The target was a RidA family protein from Gammaproteobacteria, and the binder was an 86-residue minibinder. All structures described here were predicted, and every effect on binding came from a computed assessment of the interface rather than from an experiment.

Target sequence: MKTLLSGIATTVLLSTTLATAQAAEEGVVRHKLPDSDFPISLAVEIPANKTQVHLSGQVPTVINKKADDATLEAYGSMEEQATSVLQAIEKNLASLDLTMADIYRMQVFLVAEEGKVDFDGFMKGYSKYFGTKEQANLPVRSAVEVAALANPGWLIEIEVSAVRP

Starting binder sequence: GYEEEVAEITASDRETQARALAKEAHAARMIVEFAEEIASGKGVDPRERALQIVRYKARIVRLRRMREVVFQNFLRKLEEAREKYA

Folding the sequences together gives this model.
Amino acid sequence: MKTLLSGIATTVLLSTTLATAQAAEEGVVRHKLPDSDFPISLAVEIPANKTQVHLSGQVPTVINKKADDATLEAYGSMEEQATSVLQAIEKNLASLDLTMADIYRMQVFLVAEEGKVDFDGFMKGYSKYFGTKEQANLPVRSAVEVAALANPGWLIEIEVSAVRP
Amino acid sequence: GYEEEVAEITASDRETQARALAKEAHAARMIVEFAEEIASGKGVDPRERALQIVRYKARIVRLRRMREVVFQNFLRKLEEAREKYA
Repeated sequence: MKTLLSGIATTVLLSTTLATAQAAEEGVVRHKLPDSDFPISLAVEIPANKTQVHLSGQVPTVINKKADDATLEAYGSMEEQATSVLQAIEKNLASLDLTMADIYRMQVFLVAEEGKVDFDGFMKGYSKYFGTKEQANLPVRSAVEVAALANPGWLIEIEVSAVRP
Repeated sequence: GYEEEVAEITASDRETQARALAKEAHAARMIVEFAEEIASGKGVDPRERALQIVRYKARIVRLRRMREVVFQNFLRKLEEAREKYA
């Protein structure tokens, strides 16, 4: 009778231990926004054993070489600037063996033009890389207005953090 | 040649400077217009107009800085052209 009670207790313990070991092996957890289709995460949880990679802020590239590189005309609209920044981020991540899917955090700095921040233009660029069928992983994100960036032609700068799979 | 390159550099600078000055003049007009709307009590949200004034004032500072950088680039391009054809 004592041996049977010991066998039952051991089986339950092994089942609980195996379940917790399975949970500990789960990777990054991305929590969705409640009641919203807005393409950002509510929160991202990162296991303690994952390497985090923090990129420096990226700035627009020249798309019109005939314009002076201190002018808006050299870098284009907000959408064109956001696109070139995200392309640079994708390239820099690739050099570190990472992809846009590995981004967990984004900070966006925006400059007003013609009295307004062109947030829709930024979102058009952003939506090419996040929340697509091909790339569904969403970062936590803040987007803020600043008075200026280091170059007077820049409307946007983006800083990202990634986690290695 | 040198003369053609200098002419192109100069024409590009004059066009860029003129465009920046026009944008600055527009921003200054928008600031005055919005300030007059606030003062007159015309039926617009005065908080929205005040935010727009702040944005246009910042734009003037950026445009003035842009014109200074563009002028320094112009001087550098002239020196590079002189060295290229020396």

The site consisted mostly of loops. One stretch, target D68 to E73, placed acidic side chains on either side of A70 and T71. Another, V111 to V117, carried the acidic E113 and E114, and a third ran from the strand residue E145 into a largely nonpolar loop containing A147 to P152. The binder lay against this surface through its second helix, while R19 and K23 of its first helix paired with target E73. Each step was compared with the template, meaning the best design up to that point, which was initially the starting binder.

## Step 1: M66→V

The substitution M66→V, in the binder's second helix, lowered predicted affinity. Methionine had rested against target A70, T71 and P152, whereas valine reached only P152. Binder R65 gained a contact with that proline, but this apparently did not make up for the shorter side chain. The template kept M66.

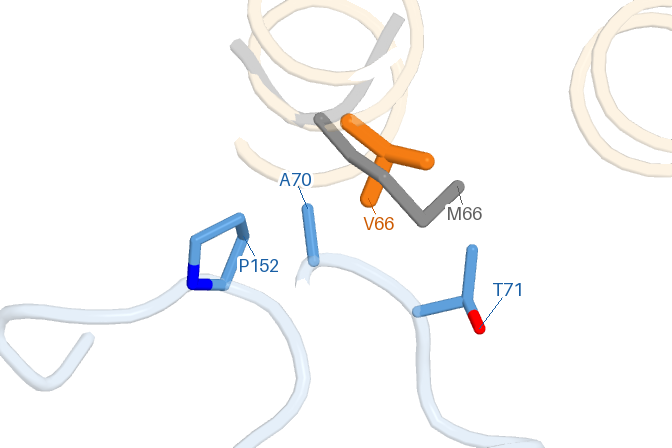
M66→V beside target A70, T71 and P152, with the old side chain in gray, the new one in orange and target residues in blue. Here and below, any dashes link polar atoms that lie close in one sampled model; the discussion ignores those that don't recur across predictions.

## Step 2: V70→L

One turn further along the helix, V70→L was computed to be strongly unfavorable and was discarded. Leucine touched target D68 just as valine had, but binder M66 lost its contact with A70 and binder R19 its salt bridge to E73. The longer side chain may have shifted the binder enough to loosen these other contacts.

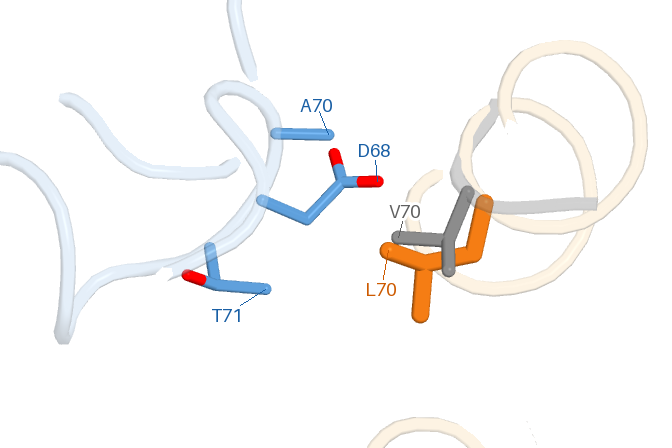
V70→L with target D68, A70 and T71.

## Step 3: N73→R

With N73→R, also in the second helix, the design was much less likely to bind, by the model. Asparagine had hydrogen-bonded to target D68 and D69. Arginine would seem a natural partner for these aspartates, but the variant could not be placed reliably on the target, so its contacts were unknown. N73 stayed.

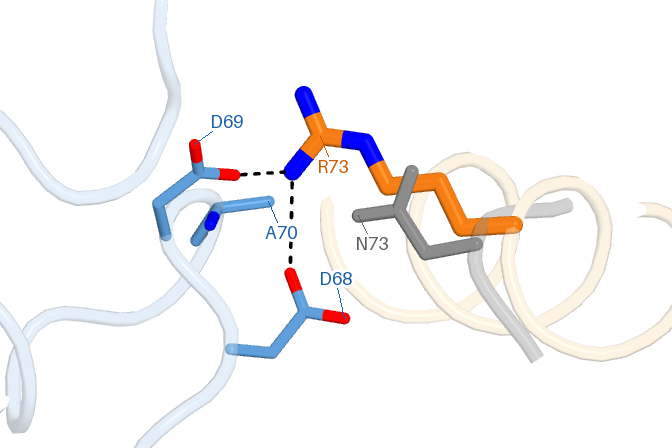
N73→R with target D68, D69 and A70.

## Step 4: M66→F

Predicted affinity was far lower after M66→F, and the template was unchanged. No dependable binding arrangement emerged. A rigid aromatic ring plausibly fitted poorly among target A70, T71 and P152, where the flexible methionine had lain.

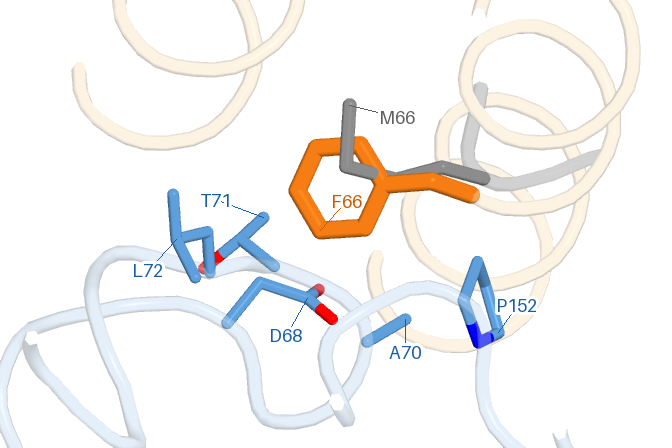
M66→F, overlaid on the template's pose, with target D68, A70, T71, L72 and P152.

## Step 5: R62→M

R62→M, in the second helix, was computed to be highly unfavorable and was not kept. The arginine had lain against target V111 and A148, hydrogen-bonded to the backbone of A112 and A147, and formed a salt bridge with E113. Methionine can mimic arginine's aliphatic stem but not its charged, hydrogen-bonding tip, which may explain why the variant's position on the target was uncertain.

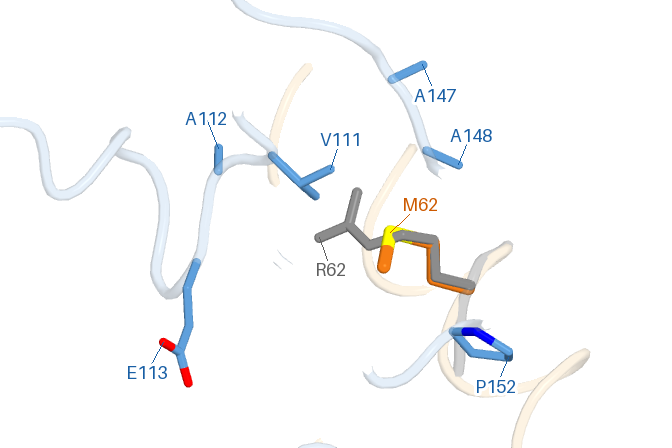
R62→M with target V111, A112, E113, A147, A148 and P152.

## Step 6: M66→I

By the model, M66→I left the binder much less likely to bind, so methionine remained. Like valine, isoleucine retained target P152 but lost A70 and T71, and binder R65 again came to touch P152. Binder N73 also lost its hydrogen bond to D69. Both β-branched residues seemed to lack the reach needed to span the two target loops.

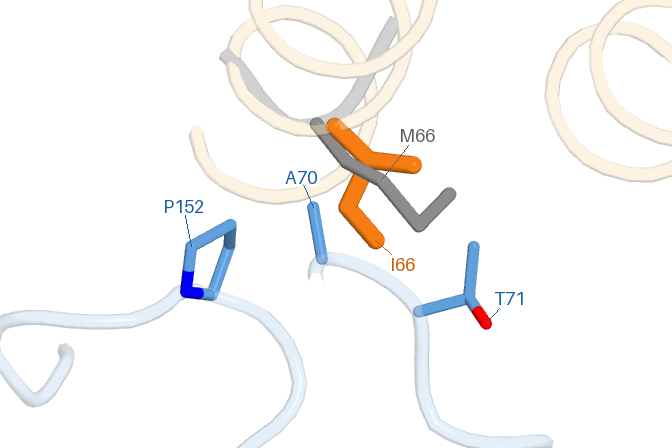
M66→I with target A70, T71 and P152.

## Step 7: R62→H

R62→H gave a much lower predicted affinity and was dropped. The modelled complex was too uncertain for contacts to be assigned. Histidine can donate hydrogen bonds, but it is shorter than arginine and mostly uncharged, so it probably could not link the backbone of target A112 and A147 or pair with E113.

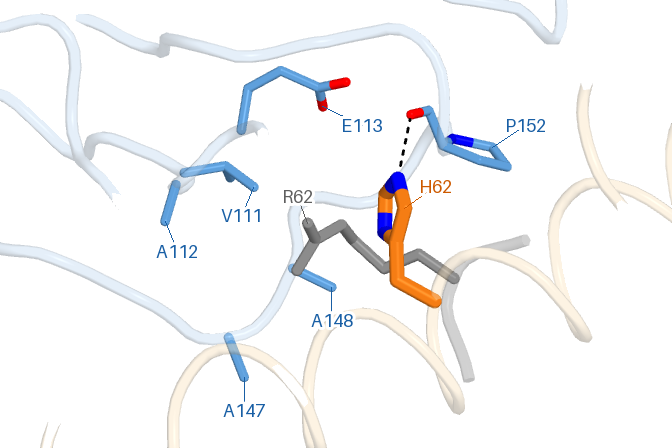
R62→H with target V111, A112, E113, A147, A148 and P152.

## Step 8: F71→H

F71→H, in the second helix, raised predicted affinity, and the variant became the template. Neither phenylalanine nor histidine made a consistent contact with the target, so the interface contacts did not explain the gain.

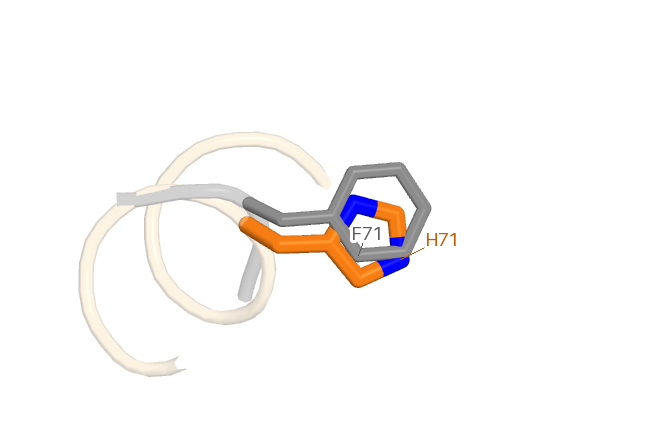
F71→H, with no target residue near enough to be drawn.

## Step 9: N73→R

On the template carrying H71, N73→R was computed to be strongly unfavorable, as it had been earlier. This time the contacts could be read. Asparagine had touched and hydrogen-bonded to target D68, while arginine formed salt bridges with D68 and D69, and binder K77 lost its own bridge to D68. Charge pairing was thus not enough, perhaps because the long arginine suited this spot less well than a compact amide. N73 was retained.

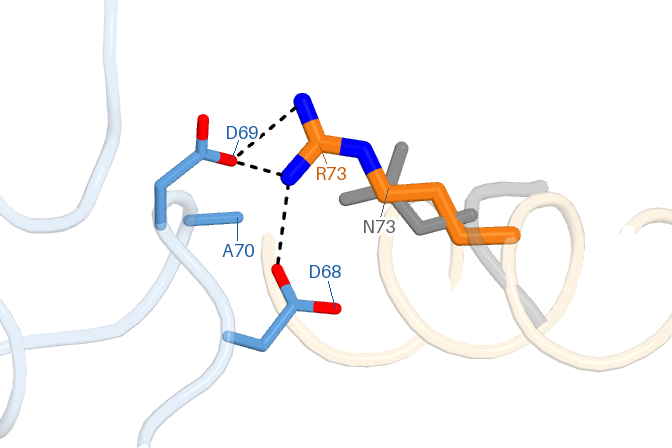
N73→R with target D68, D69 and A70.

## Step 10: Q52→Y/Y56→F/M66→Y

Together, the second-helix substitutions Q52→Y/Y56→F/M66→Y made the design far less likely to bind, by the model, and none was carried forward. No trustworthy complex was obtained. In the template, Q52 had only grazed target G115, while Y56 lay against E114 and G115 and hydrogen-bonded to the E114 backbone, a bond for which phenylalanine lacks the hydroxyl. An aromatic residue at position 66 had already fared badly in step 4, but the separate contributions could not be resolved here.

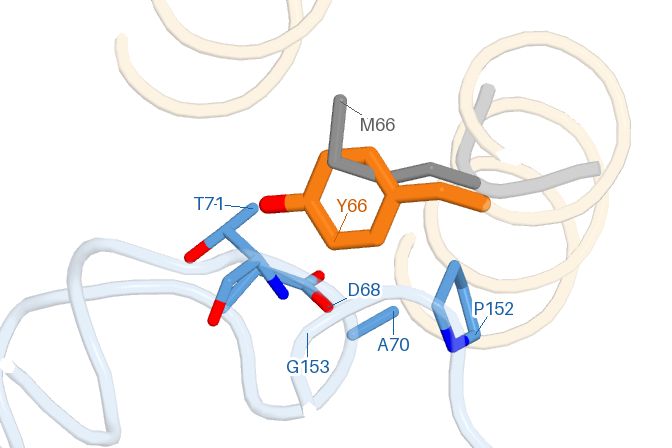
M66→Y, overlaid on the template's pose, with target D68, A70, T71, P152 and G153.

## Step 11: K23→S

K23→S, in the first helix, left predicted affinity essentially unchanged, and the template kept its lysine. The salt bridge to target E73 disappeared, while binder H26 gained a hydrogen bond to E114. Either the bridge contributed little or the new bond offset its loss.

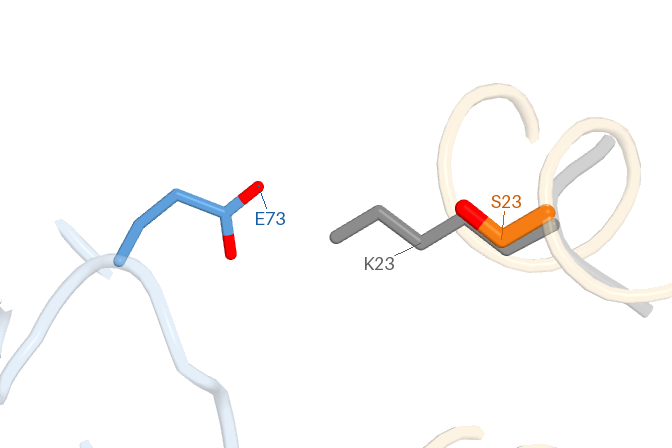
K23→S with target E73.

## Step 12: R62→A

Predicted affinity fell sharply with R62→A, which was rejected. Alanine merely brushed target P152 and preserved none of arginine's packing, backbone hydrogen bonds or charge pairing. A new hydrogen bond from binder H26 to E114 did not compensate. Taken with the methionine and histidine variants, this suggested that the position needed both arginine's length and its guanidinium group.

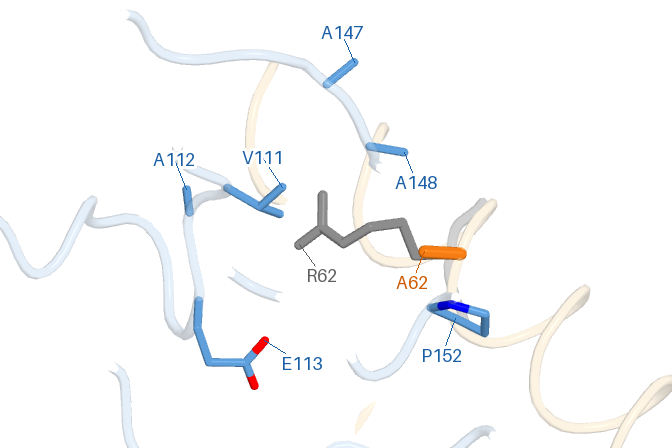
R62→A with target V111, A112, E113, A147, A148 and P152.

## Step 13: R55→N/R62→I/K77→T

The combination R55→N/R62→I/K77→T, all in the second helix, was computed to be very unfavorable and was set aside. The variant had no well-defined placement. R55 had lain along target A112, G115 and K116, hydrogen-bonded to the G115 backbone and paired with E145, while K77 had paired with D68. Losing R62 could have been sufficient, given the earlier steps, so little could be concluded about the other positions.

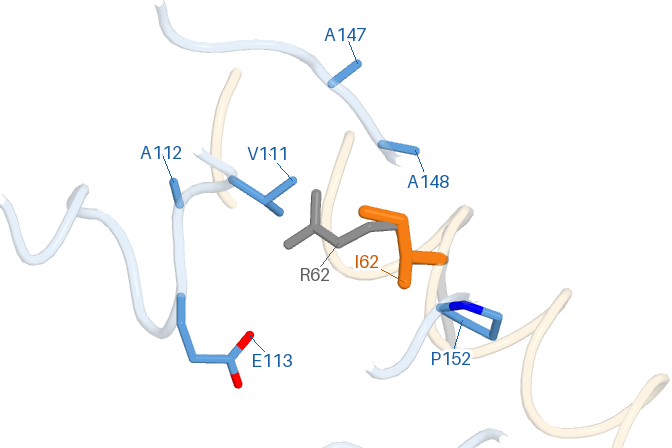
R62→I, overlaid on the template's pose, with target V111, A112, E113, A147, A148 and P152.

## Step 14: D13→Y/Q17→M/V69→M

With D13→Y/Q17→M/V69→M, the design was more likely to bind, by the model, and all three substitutions entered the template. Positions 13 and 17, in the first helix, had no lasting target contact before or after. In the second helix, V69 had touched target A70, and methionine extended this contact to P152, although binder K77 lost its salt bridge to D68. The added nonpolar packing was a plausible source of the gain, but V69→M was not tested alone.

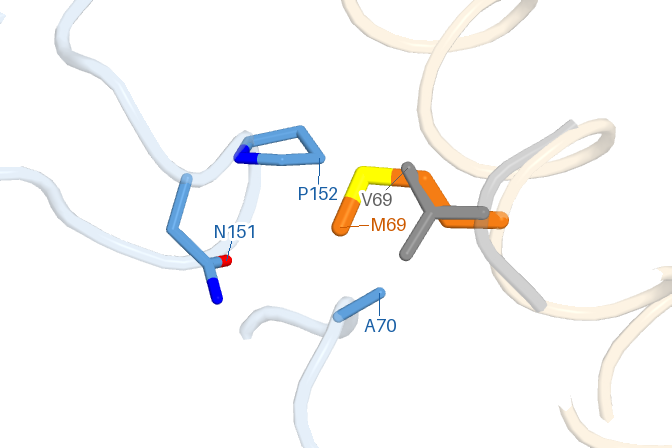
V69→M with target A70, N151 and P152.

## Step 15: R59→A

R59→A, in the second helix, was computed to be favorable and was adopted. The arginine had formed a salt bridge with target E113, whereas alanine made no persistent contact, so the contacts did not account for the improvement. An exposed ion pair can be worth little once the costs of desolvating and immobilizing the side chains are paid, and that may have applied here.

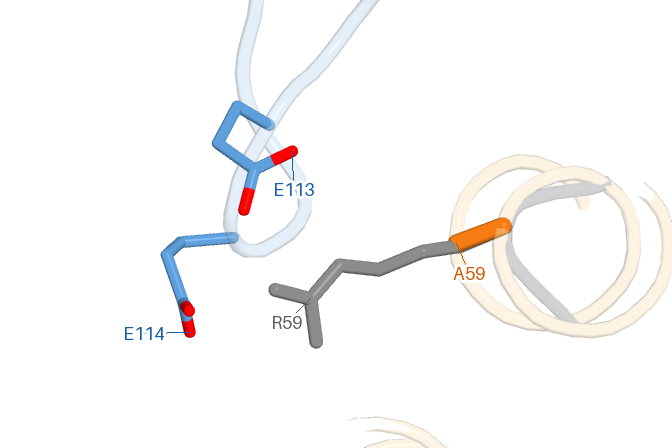
R59→A with target E113 and E114.

## Step 16: K23→E/R55→K/V70→I

Predicted affinity was much lower for K23→E/R55→K/V70→I, and the template stood. K23 had only lightly touched target L72 and E73, and glutamate made no regular contact. Lysine at position 55 kept the salt bridge to E145 and the contact with G115, but lost the backbone hydrogen bond and the packing against A112 and K116. Isoleucine at position 70 touched T71 as well as D68.

Elsewhere, binder Y56 gained a hydrogen bond to E114, and binder R62 picked up P152 while losing its A147 backbone bond and its A148 contact. A weakened hold by positions 55 and 62 could explain the decline, though no single substitution could be blamed.

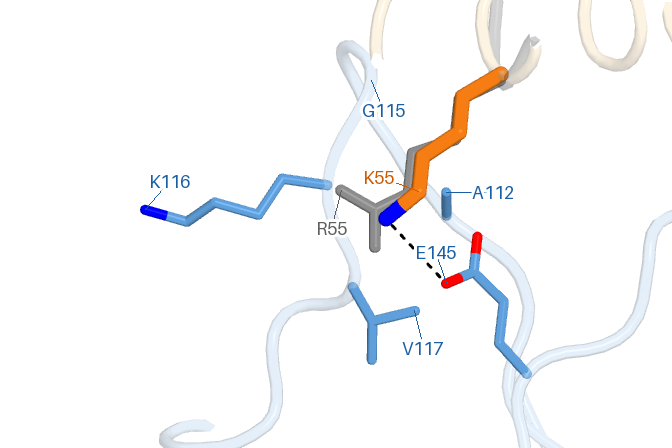
R55→K with target A112, G115, K116, V117 and E145.

## The resulting design

The best design overall was the template from step 15, carrying D13→Y/Q17→M/R59→A/V69→M/F71→H. Its predicted affinity was far higher than that of the starting binder, and its interface was modelled with confidence.

Final binder sequence: GYEEEVAEITASYRETMARALAKEAHAARMIVEFAEEIASGKGVDPRERALQIVRYKAAIVRLRRMREMVHQNFLRKLEEAREKYA

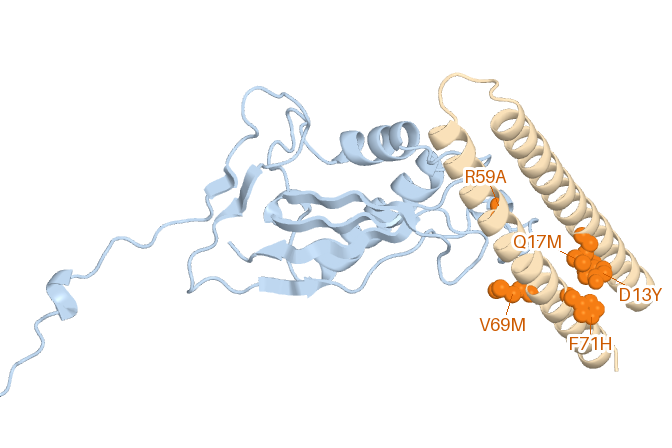
The final complex, with the target in pale blue, the binder in pale orange and the side chains that differ from the start as orange spheres.

The predictions favored an interface carried by the binder's second helix. They pointed most firmly to arginine at position 62, packed against target V111 and A148 and hydrogen-bonded to the backbone of A112 and A147, and to a long, flexible methionine at position 66, spanning A70, T71 and P152. Beside target D68 and D69, they preferred the compact V70 and the neutral, hydrogen-bonding N73. Methionine at position 69, arginine at 55 and tyrosine at 56 also made close contacts, although these positions were changed only in combination.

The predictions argued against methionine, histidine or alanine at position 62, β-branched or aromatic residues at 66, leucine at 70 and arginine at 73. Despite the site's acidity, they did not reward every salt bridge, since those of binder K23 and R59 were dispensable. On this target they favored close-fitting side chains and hydrogen bonds to the loops over additional positive charge.